Edits to a minibinder against a lamprey interleukin-17D-like protein

The starting design was a 63-residue minibinder with three helices: NFYDGLSQEQKAMFKYALDLAGDGATPEELRKVVEQNFKDPEDIKTGYRVVDEVMKIIKAFNQ

Its target was an interleukin-17D-like protein from Petromyzontidae, possibly a single domain of it: MRSQQLVLLLAVLHGSCDAAWDSPGKHRGGACAEPSDNKLRMQLRKLGPMIAPGIGGSRESSLLVDGTEDVQRRSCPSGATGGKGKDIKDRSVSPWSFTVNQDSLRYPRRIKEAYCLCDGCLLGHDGQEERSVMSEPFFTSILVLRRTKRCHHGRYVYKPDLETIALFCTCSAQQRS

A model of the two together, with the target as the first chain:
Amino acid sequence: MRSQQLVLLLAVLHGSCDAAWDSPGKHRGGACAEPSDNKLRMQLRKLGPMIAPGIGGSRESSLLVDGTEDVQRRSCPSGATGGKGKDIKDRSVSPWSFTVNQDSLRYPRRIKEAYCLCDGCLLGHDGQEERSVMSEPFFTSILVLRRTKRCHHGRYVYKPDLETIALFCTCSAQQRS
Amino acid sequence: NFYDGLSQEQKAMFKYALDLAGDGATPEELRKVVEQNFKDPEDIKTGYRVVDEVMKIIKAFNQ
């Protein structure tokens, strides 16, 4: 490639993309566009081998939104219904359900995240809630892509980041001060 | 995974290093940050491991 053609290419890129890059997206309401979902998905998949086998394989599948998530928070199933469900999440003494974790500045945009149904644990008589112990989320960290404020060739630049996500709930001793 | 086994302070260091590396920081610059923030040789050794793991993520992302 001749140096004259290289200079012309830089001038064009500077005049079009650098001008968009230098413009604050705030006052233009997003002069920079989103990359395609397919590009972001492929970039995230490159990080898949970096995840521990137990995290990357099974936990990636469990994080996909699949329509089982609650629209509204469910109440604690203490008493008559405690521990009677088919799934471990319903049979646990620290039962949990799922909600959609949505973030427009993260890829994936939507993640299935656990929340605890009870404050205590269902260890009491007839599955009643015992508040001397507590249900608390078990968190793990996953690699995601985070949108930056930078713009390159008309598209927002994304970079790797860590997100802490609840997977299920456990029963633990009450926190002491 | 390596990150989940870190202490809270080491997790903060990992996220900071990842943020800097995502913005173009070199491994040499990151190691200097580790040396400036820790005196205990074992903490410095862990910090160097953090830099190595961060740079693996950045390399995979930039392929």

Nothing was measured; all structures and effects on binding were computed. The binder's first and third helices sat against the target strand running from Lys159 to Leu162. Helix 1 supplied salt bridges and hydrophobic packing, helix 3 also reached target Met50, Leu143 and Leu145, and the N-terminal loop lay against target Ser141. All edits were to the binder, and each variant was made from and compared with the working design, meaning the best one so far.

The first variant, p.Asp4Gln, gave a predicted gain and became the working design. In the binder's N-terminal loop, Asp4 had hydrogen-bonded to target Thr140 and Ser141, whereas glutamine had no steady partner. The binder shifted, its Tyr3 and Phe14 reached target Ile51, and Tyr3 hydrogen-bonded to target Ser141. Releasing the aspartate's bonds may have let these aromatic residues settle better.

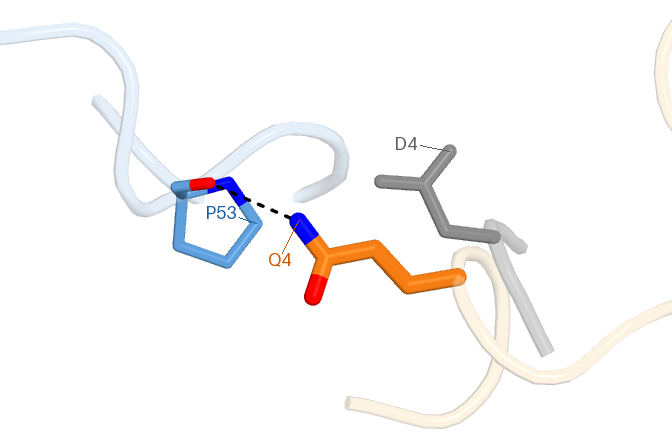
The p.Asp4Gln site is shown near target Pro53, with the old binder laid onto the new pose, the old side chain gray, the new one orange and the target blue. In every panel, a dashed line is a polar contact in that particular model; the text counts only contacts that most of the models share.

On helix 3, p.Ile57Arg scored far below the working design. Isoleucine had rested against target Ile51 and Pro160, and with arginine the binder could not be placed reliably. A long, charged side chain probably suited this nonpolar patch poorly.

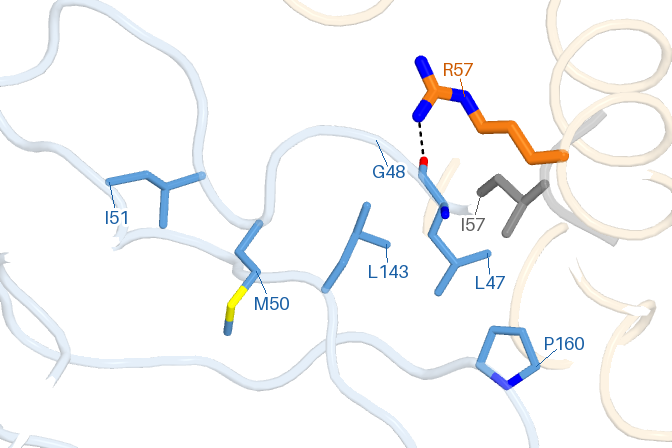
The p.Ile57Arg site is shown with target Leu47, Met50, Ile51, Leu143 and Pro160.

The edit p.Phe61Ile brought a large predicted loss. From helix 3, phenylalanine had covered target Gln43, Leu145, Lys159 and Pro160. Isoleucine kept Leu145 and Pro160, reached target Leu47 and made a backbone hydrogen bond to Gln43, but left Lys159. Binder Asp19 and Asp23 also lost contacts with that lysine, which a new salt bridge from binder Asp43 to target Arg2 apparently could not offset.

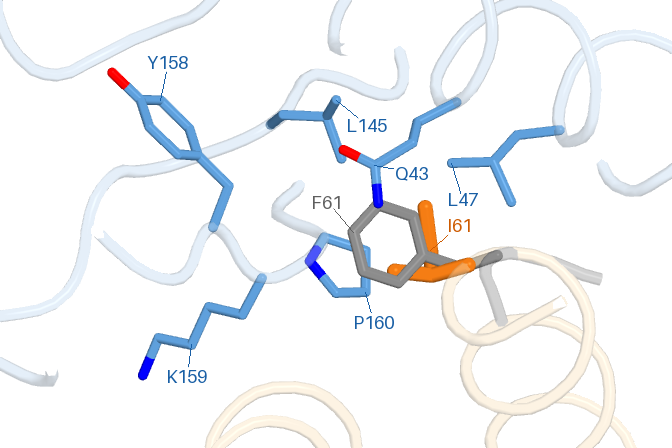
Target Gln43, Leu47, Leu145, Lys159 and Pro160 surround p.Phe61Ile.

With p.Lys15Phe, the variant fell far below the working design. This helix 1 lysine had formed a salt bridge with target Asp161 and a hydrogen bond to the backbone of target Leu162. A phenyl ring can do neither, which may explain why no dependable binding pose emerged.

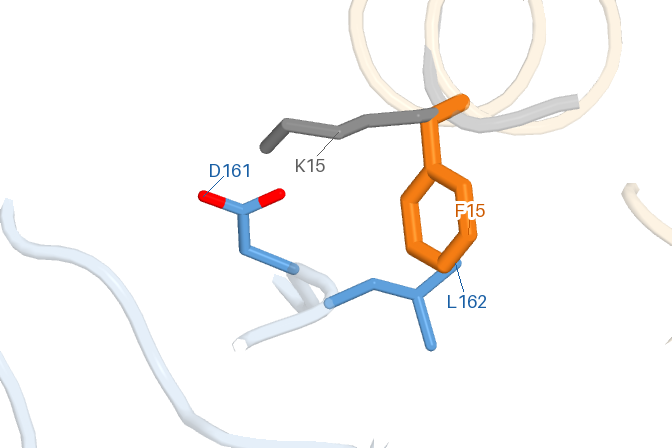
The p.Lys15Phe variant is laid onto the earlier pose beside target Asp161 and Leu162.

A predicted loss followed p.Lys56His. Both side chains only grazed target Met50 from helix 3, and the variant even added packing elsewhere, on target Leu10, Ala11 and His14. The contacts did not explain the result.

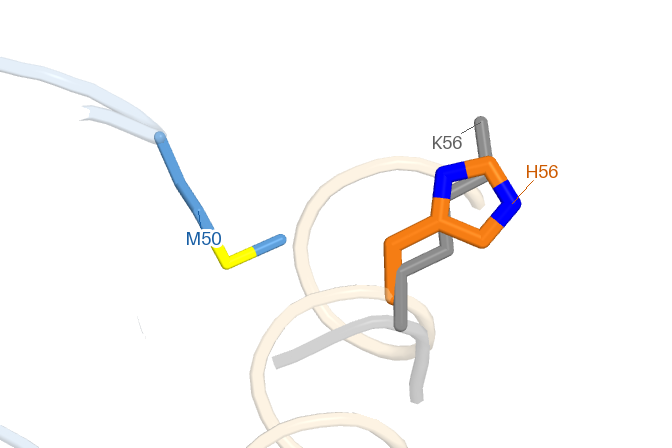
The p.Lys56His site is shown beside target Met50.

The variant p.Glu9Thr scored about level with the working design and was not kept. Glutamate on helix 1 had touched target Ser3, while threonine held no lasting contact. The pose moved and binder Tyr16 left target His14, suggesting that neither contact was essential.

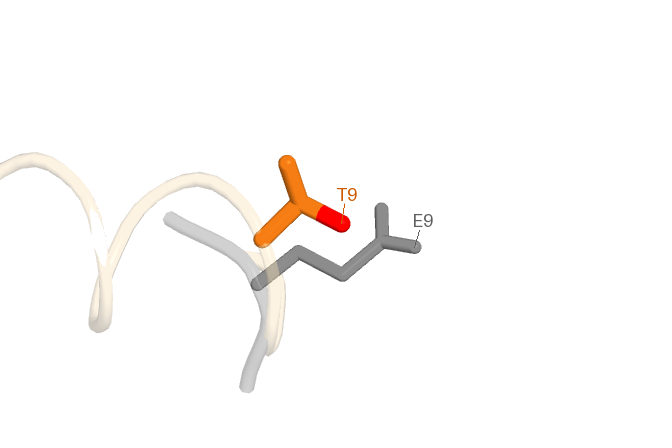
The p.Glu9Thr site is shown with the old binder laid onto the new pose.

For p.Leu18Tyr, the predicted loss was large. Leucine had packed from helix 1 against target Pro160, Asp161 and Leu162, and the variant's placement was uncertain. Tyrosine's larger ring and polar hydroxyl probably fitted poorly against this strand.

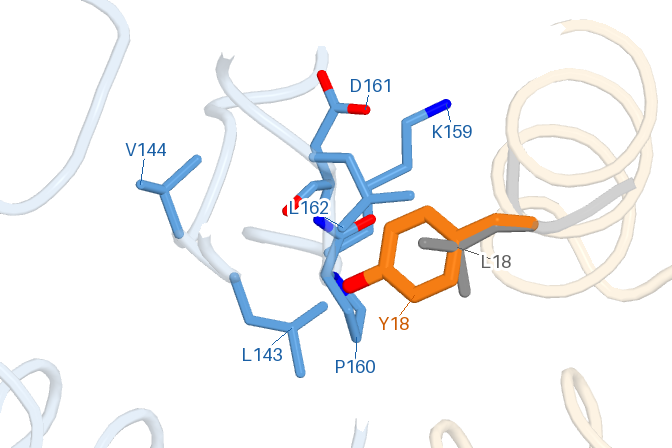
The p.Leu18Tyr variant is laid onto the earlier pose near target Leu143, Pro160, Asp161 and Leu162.

Together, p.Asp19Gln and p.Asp23Glu scored far below the working design. Both helix 1 aspartates had formed salt bridges with target Lys159, and Asp23 with target Arg150 too, despite lying near the like charge of target Asp22. The variant had no reliable pose. Removing one charge, extending the other's reach, or both could have been responsible.

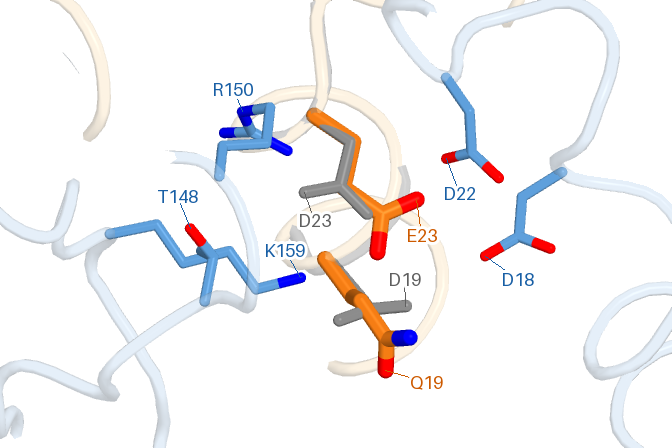
The variant with p.Asp19Gln and p.Asp23Glu is laid onto the earlier pose near target Asp18, Asp22, Arg150 and Lys159.

Pairing p.Asp19Glu with p.Glu29Leu produced a large predicted loss. Binder Asp19 had held target Lys159, while Glu29 on helix 2 had only brushed target Trp21. No trustworthy complex was predicted. The longer acid may have upset the salt bridge geometry, but the two edits were not separated.

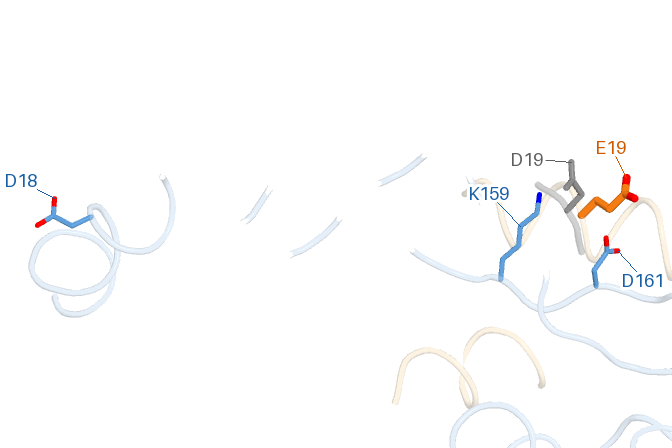
The p.Asp19Glu site is shown with target Asp18, Lys159 and Asp161.

The edit p.Glu9Gln left the prediction essentially unchanged and was set aside. Like threonine, glutamine gave up target Ser3, and the binder moved. Its Tyr16 lost target His14 and its Lys15 lost the hydrogen bond to target Leu162, at little apparent cost.

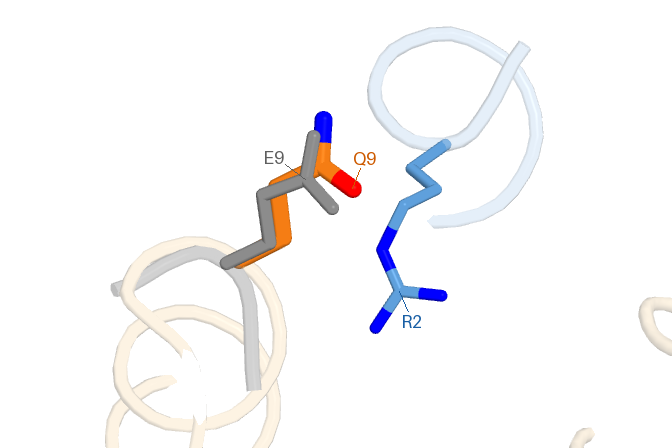
The p.Glu9Gln site is shown near target Arg2, with the old binder laid onto the new pose.

In the N-terminal loop, p.Tyr3Ser scored below the working design. Tyrosine had lain against target Ile51, Ser141 and Leu162 and hydrogen-bonded to Ser141, whereas serine scarcely reached the latter two. As the pose shifted, binder Phe14, Lys15 and Leu18 also lost contacts, so the ring probably helped seat helix 1.

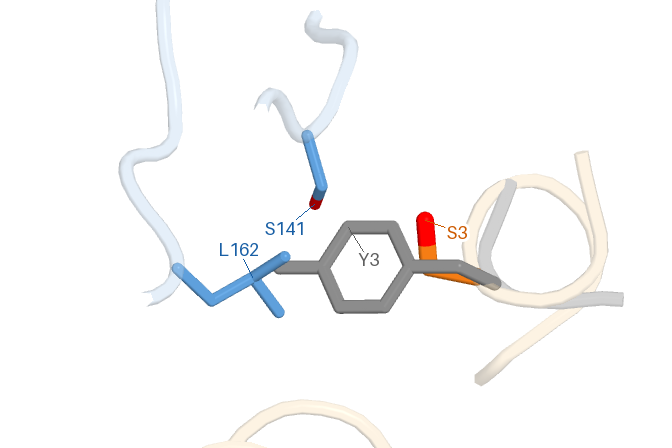
The p.Tyr3Ser site is shown near target Ser141 and Leu162, with the old binder laid onto the new pose.

A large predicted loss came with p.Gly22Trp. This helix 1 glycine had made a backbone hydrogen bond to target Arg150. Tryptophan instead met target Val157, Lys159 and Pro160, and the binder moved, gaining target Val7 and Leu10 but losing its Tyr3 and Phe14 contacts with target Ile51 and the Tyr3 hydrogen bond. The added bulk seemed to lever it out of a better position.

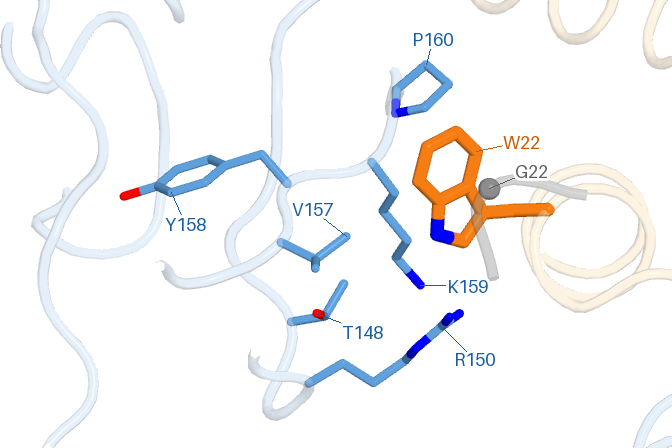
Target Arg150, Val157, Lys159 and Pro160 are drawn around p.Gly22Trp.

The combination of p.Tyr3Met and p.Ala60Phe landed far below the working design. It removed the tyrosine's ring and its hydrogen bond to target Ser141, and enlarged a helix 3 residue that had sat against target Met50. The variant could not be positioned with confidence, and either edit might have been the cause.

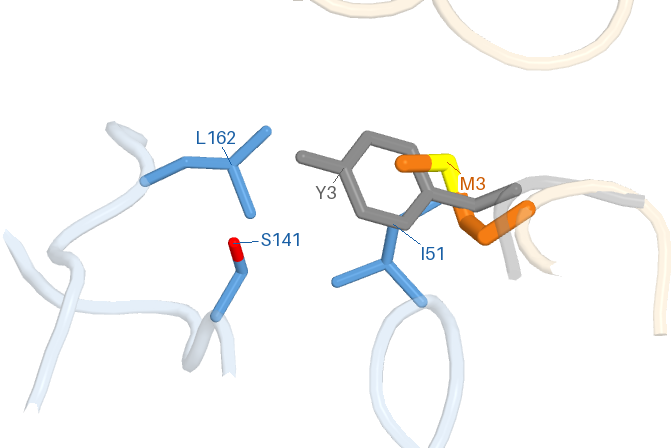
The p.Tyr3Met site is shown near target Ile51, Ser141 and Leu162, with the variant laid onto the earlier pose.

The combination of p.Asn1Ser and p.Tyr16Ala scored above the working design, and both edits were carried forward. Binder Asn1 had only skimmed target Met50 and Ile51, while serine hydrogen-bonded to the Ile51 backbone. On helix 1, alanine gave up tyrosine's packing and hydrogen bonds with target His14 and just reached target Leu10. The pose shifted, and binder Lys15 lost its bond to target Leu162. The new serine bond or the smaller side chain at 16 may have helped, but neither was tested alone.

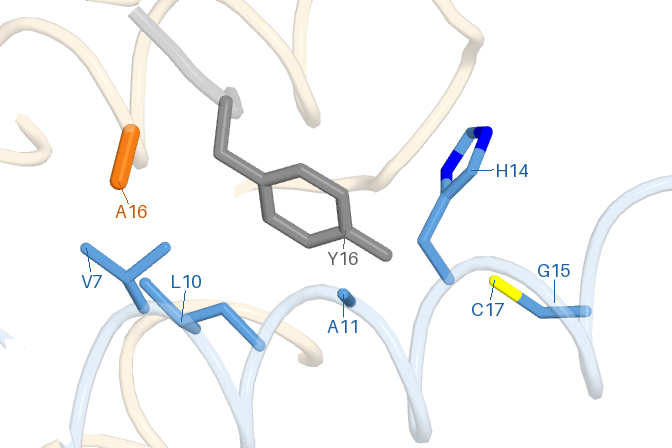
The p.Tyr16Ala site is shown with target Val7, Leu10, Ala11 and His14.

The charge reversal p.Asp19Arg caused a large predicted loss. Aspartate had engaged target Lys159 through a salt bridge and a backbone hydrogen bond. Arginine left the pose unresolved, plausibly because it set a bulky positive group beside that lysine.

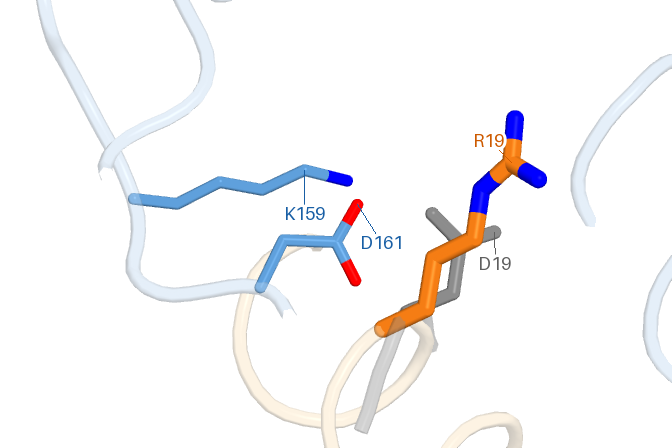
Target Lys159 and Asp161 are drawn beside p.Asp19Arg.

Repeated on the updated working design, p.Ile57Arg again scored far below it. Isoleucine by then contacted target Met50, Ile51, Leu143 and Pro160, and arginine once more yielded no reliable placement. This supported the inference that the patch disfavored a buried charge.

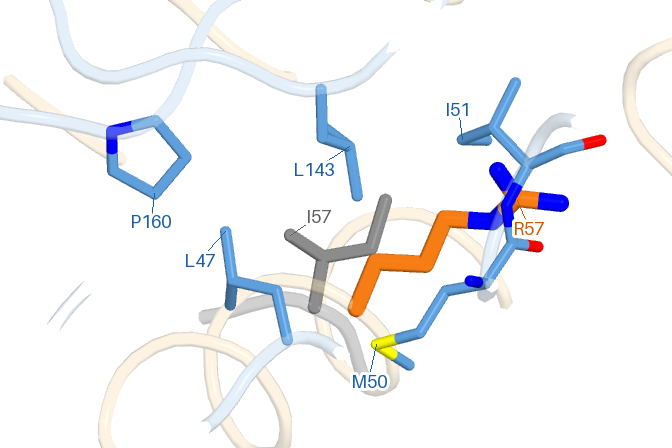
The p.Ile57Arg variant is laid onto the earlier pose among target Met50, Ile51, Leu143 and Pro160.

The edit p.Ala16Lys brought a predicted gain and joined the working design. Where alanine had hardly reached target Leu10, lysine packed against both Leu10 and Leu13 on the target's N-terminal helix. No salt bridge appeared, so the benefit probably came from lysine's long hydrocarbon stem, which can cover leucines while its charged tip stays in water.

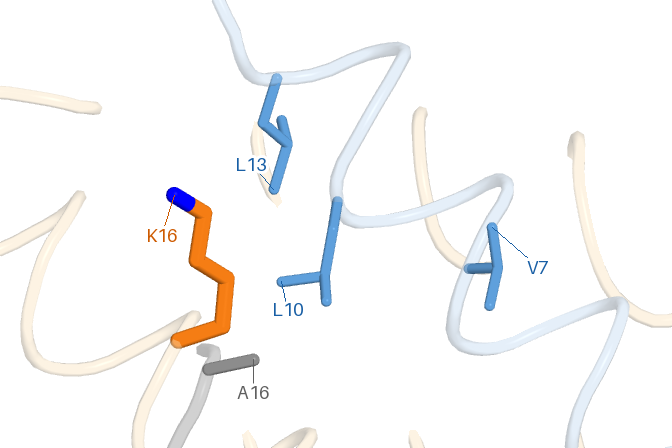
The p.Ala16Lys site is shown with target Val7, Leu10 and Leu13.

With p.Asp23Gln, the predicted loss was large. Aspartate's salt bridges to target Arg150 and Lys159 gave way to glancing contacts with target His14, Cys17 and Lys159, and binder Asp19 lost its backbone hydrogen bond. A longer, neutral amide seemed unable to hold the two basic residues.

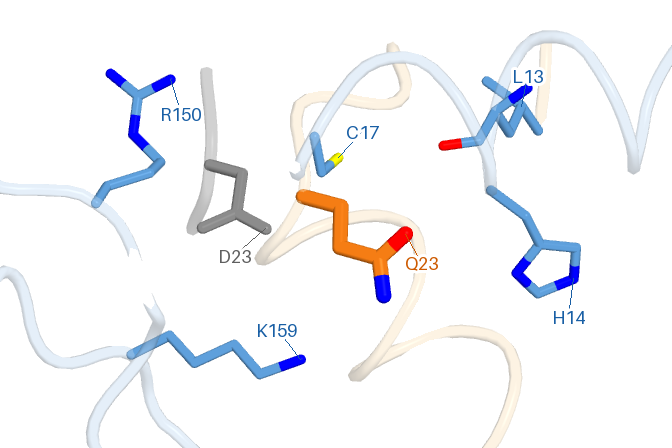
Target His14, Cys17, Arg150 and Lys159 are drawn around p.Asp23Gln.

The variant carrying p.Tyr3Trp and p.Val33Ile scored far below the working design. Tryptophan kept only the packing on target Ser141, losing the hydrogen bond along with target Ile51 and Leu162. On helix 2, isoleucine lost valine's contact with target Leu13. The binder shifted, and its Leu18, Leu20 and Asp23 also shed contacts. Either larger side chain could have disturbed the fit.

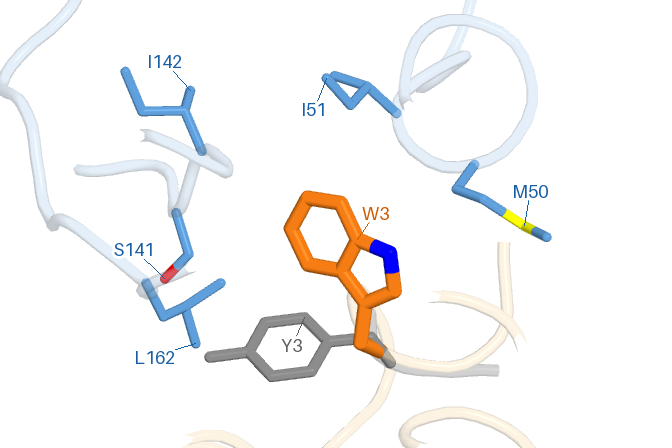
The p.Tyr3Trp site is shown with target Met50, Ile51, Ser141 and Leu162.

The best design overall carried p.Asn1Ser, p.Asp4Gln and p.Tyr16Lys, the last reached by way of alanine. It scored far above the starting design, and its interface was predicted with confidence.

Its sequence was: SFYQGLSQEQKAMFKKALDLAGDGATPEELRKVVEQNFKDPEDIKTGYRVVDEVMKIIKAFNQ

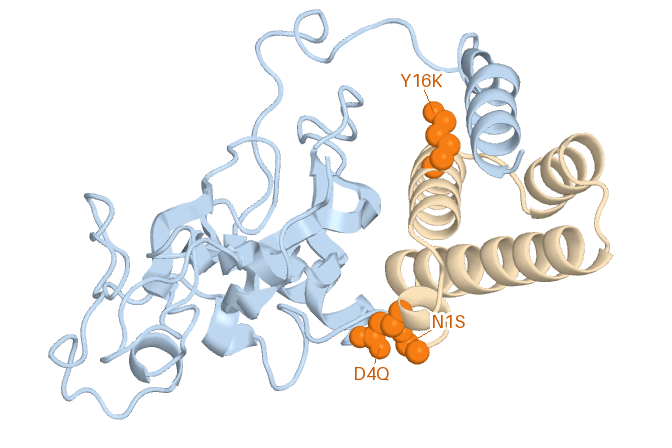
The final complex is shown with the target pale blue, the binder pale orange and the side chains that differ from the start as orange spheres.

The predictions favored a binder that matched the target's Lys159 to Leu162 strand in both charge and shape. On the binder, that meant short acids at 19 and 23 for target Lys159 and Arg150, lysine at 15 for target Asp161, and leucine at 18, isoleucine at 57 and phenylalanine at 61 around target Pro160. Binder Tyr3 and Phe14 covered target Ile51 and Leu162, with glutamine preferred to aspartate at 4. Lysine was preferred to alanine at 16, facing the target's leucines, while the separate value of serine at 1 remained unknown. Position 9 tolerated both neutral polar replacements.

The predictions disfavored removing or reversing the paired charges, putting arginine into the nonpolar patch at 57, shrinking the aromatic residues at 3 and 61, and adding bulk at 18 or 22. Histidine at 56 was also disfavored, for no evident reason. Extra contacts at the edge did not appear to compensate when the central ones were loosened.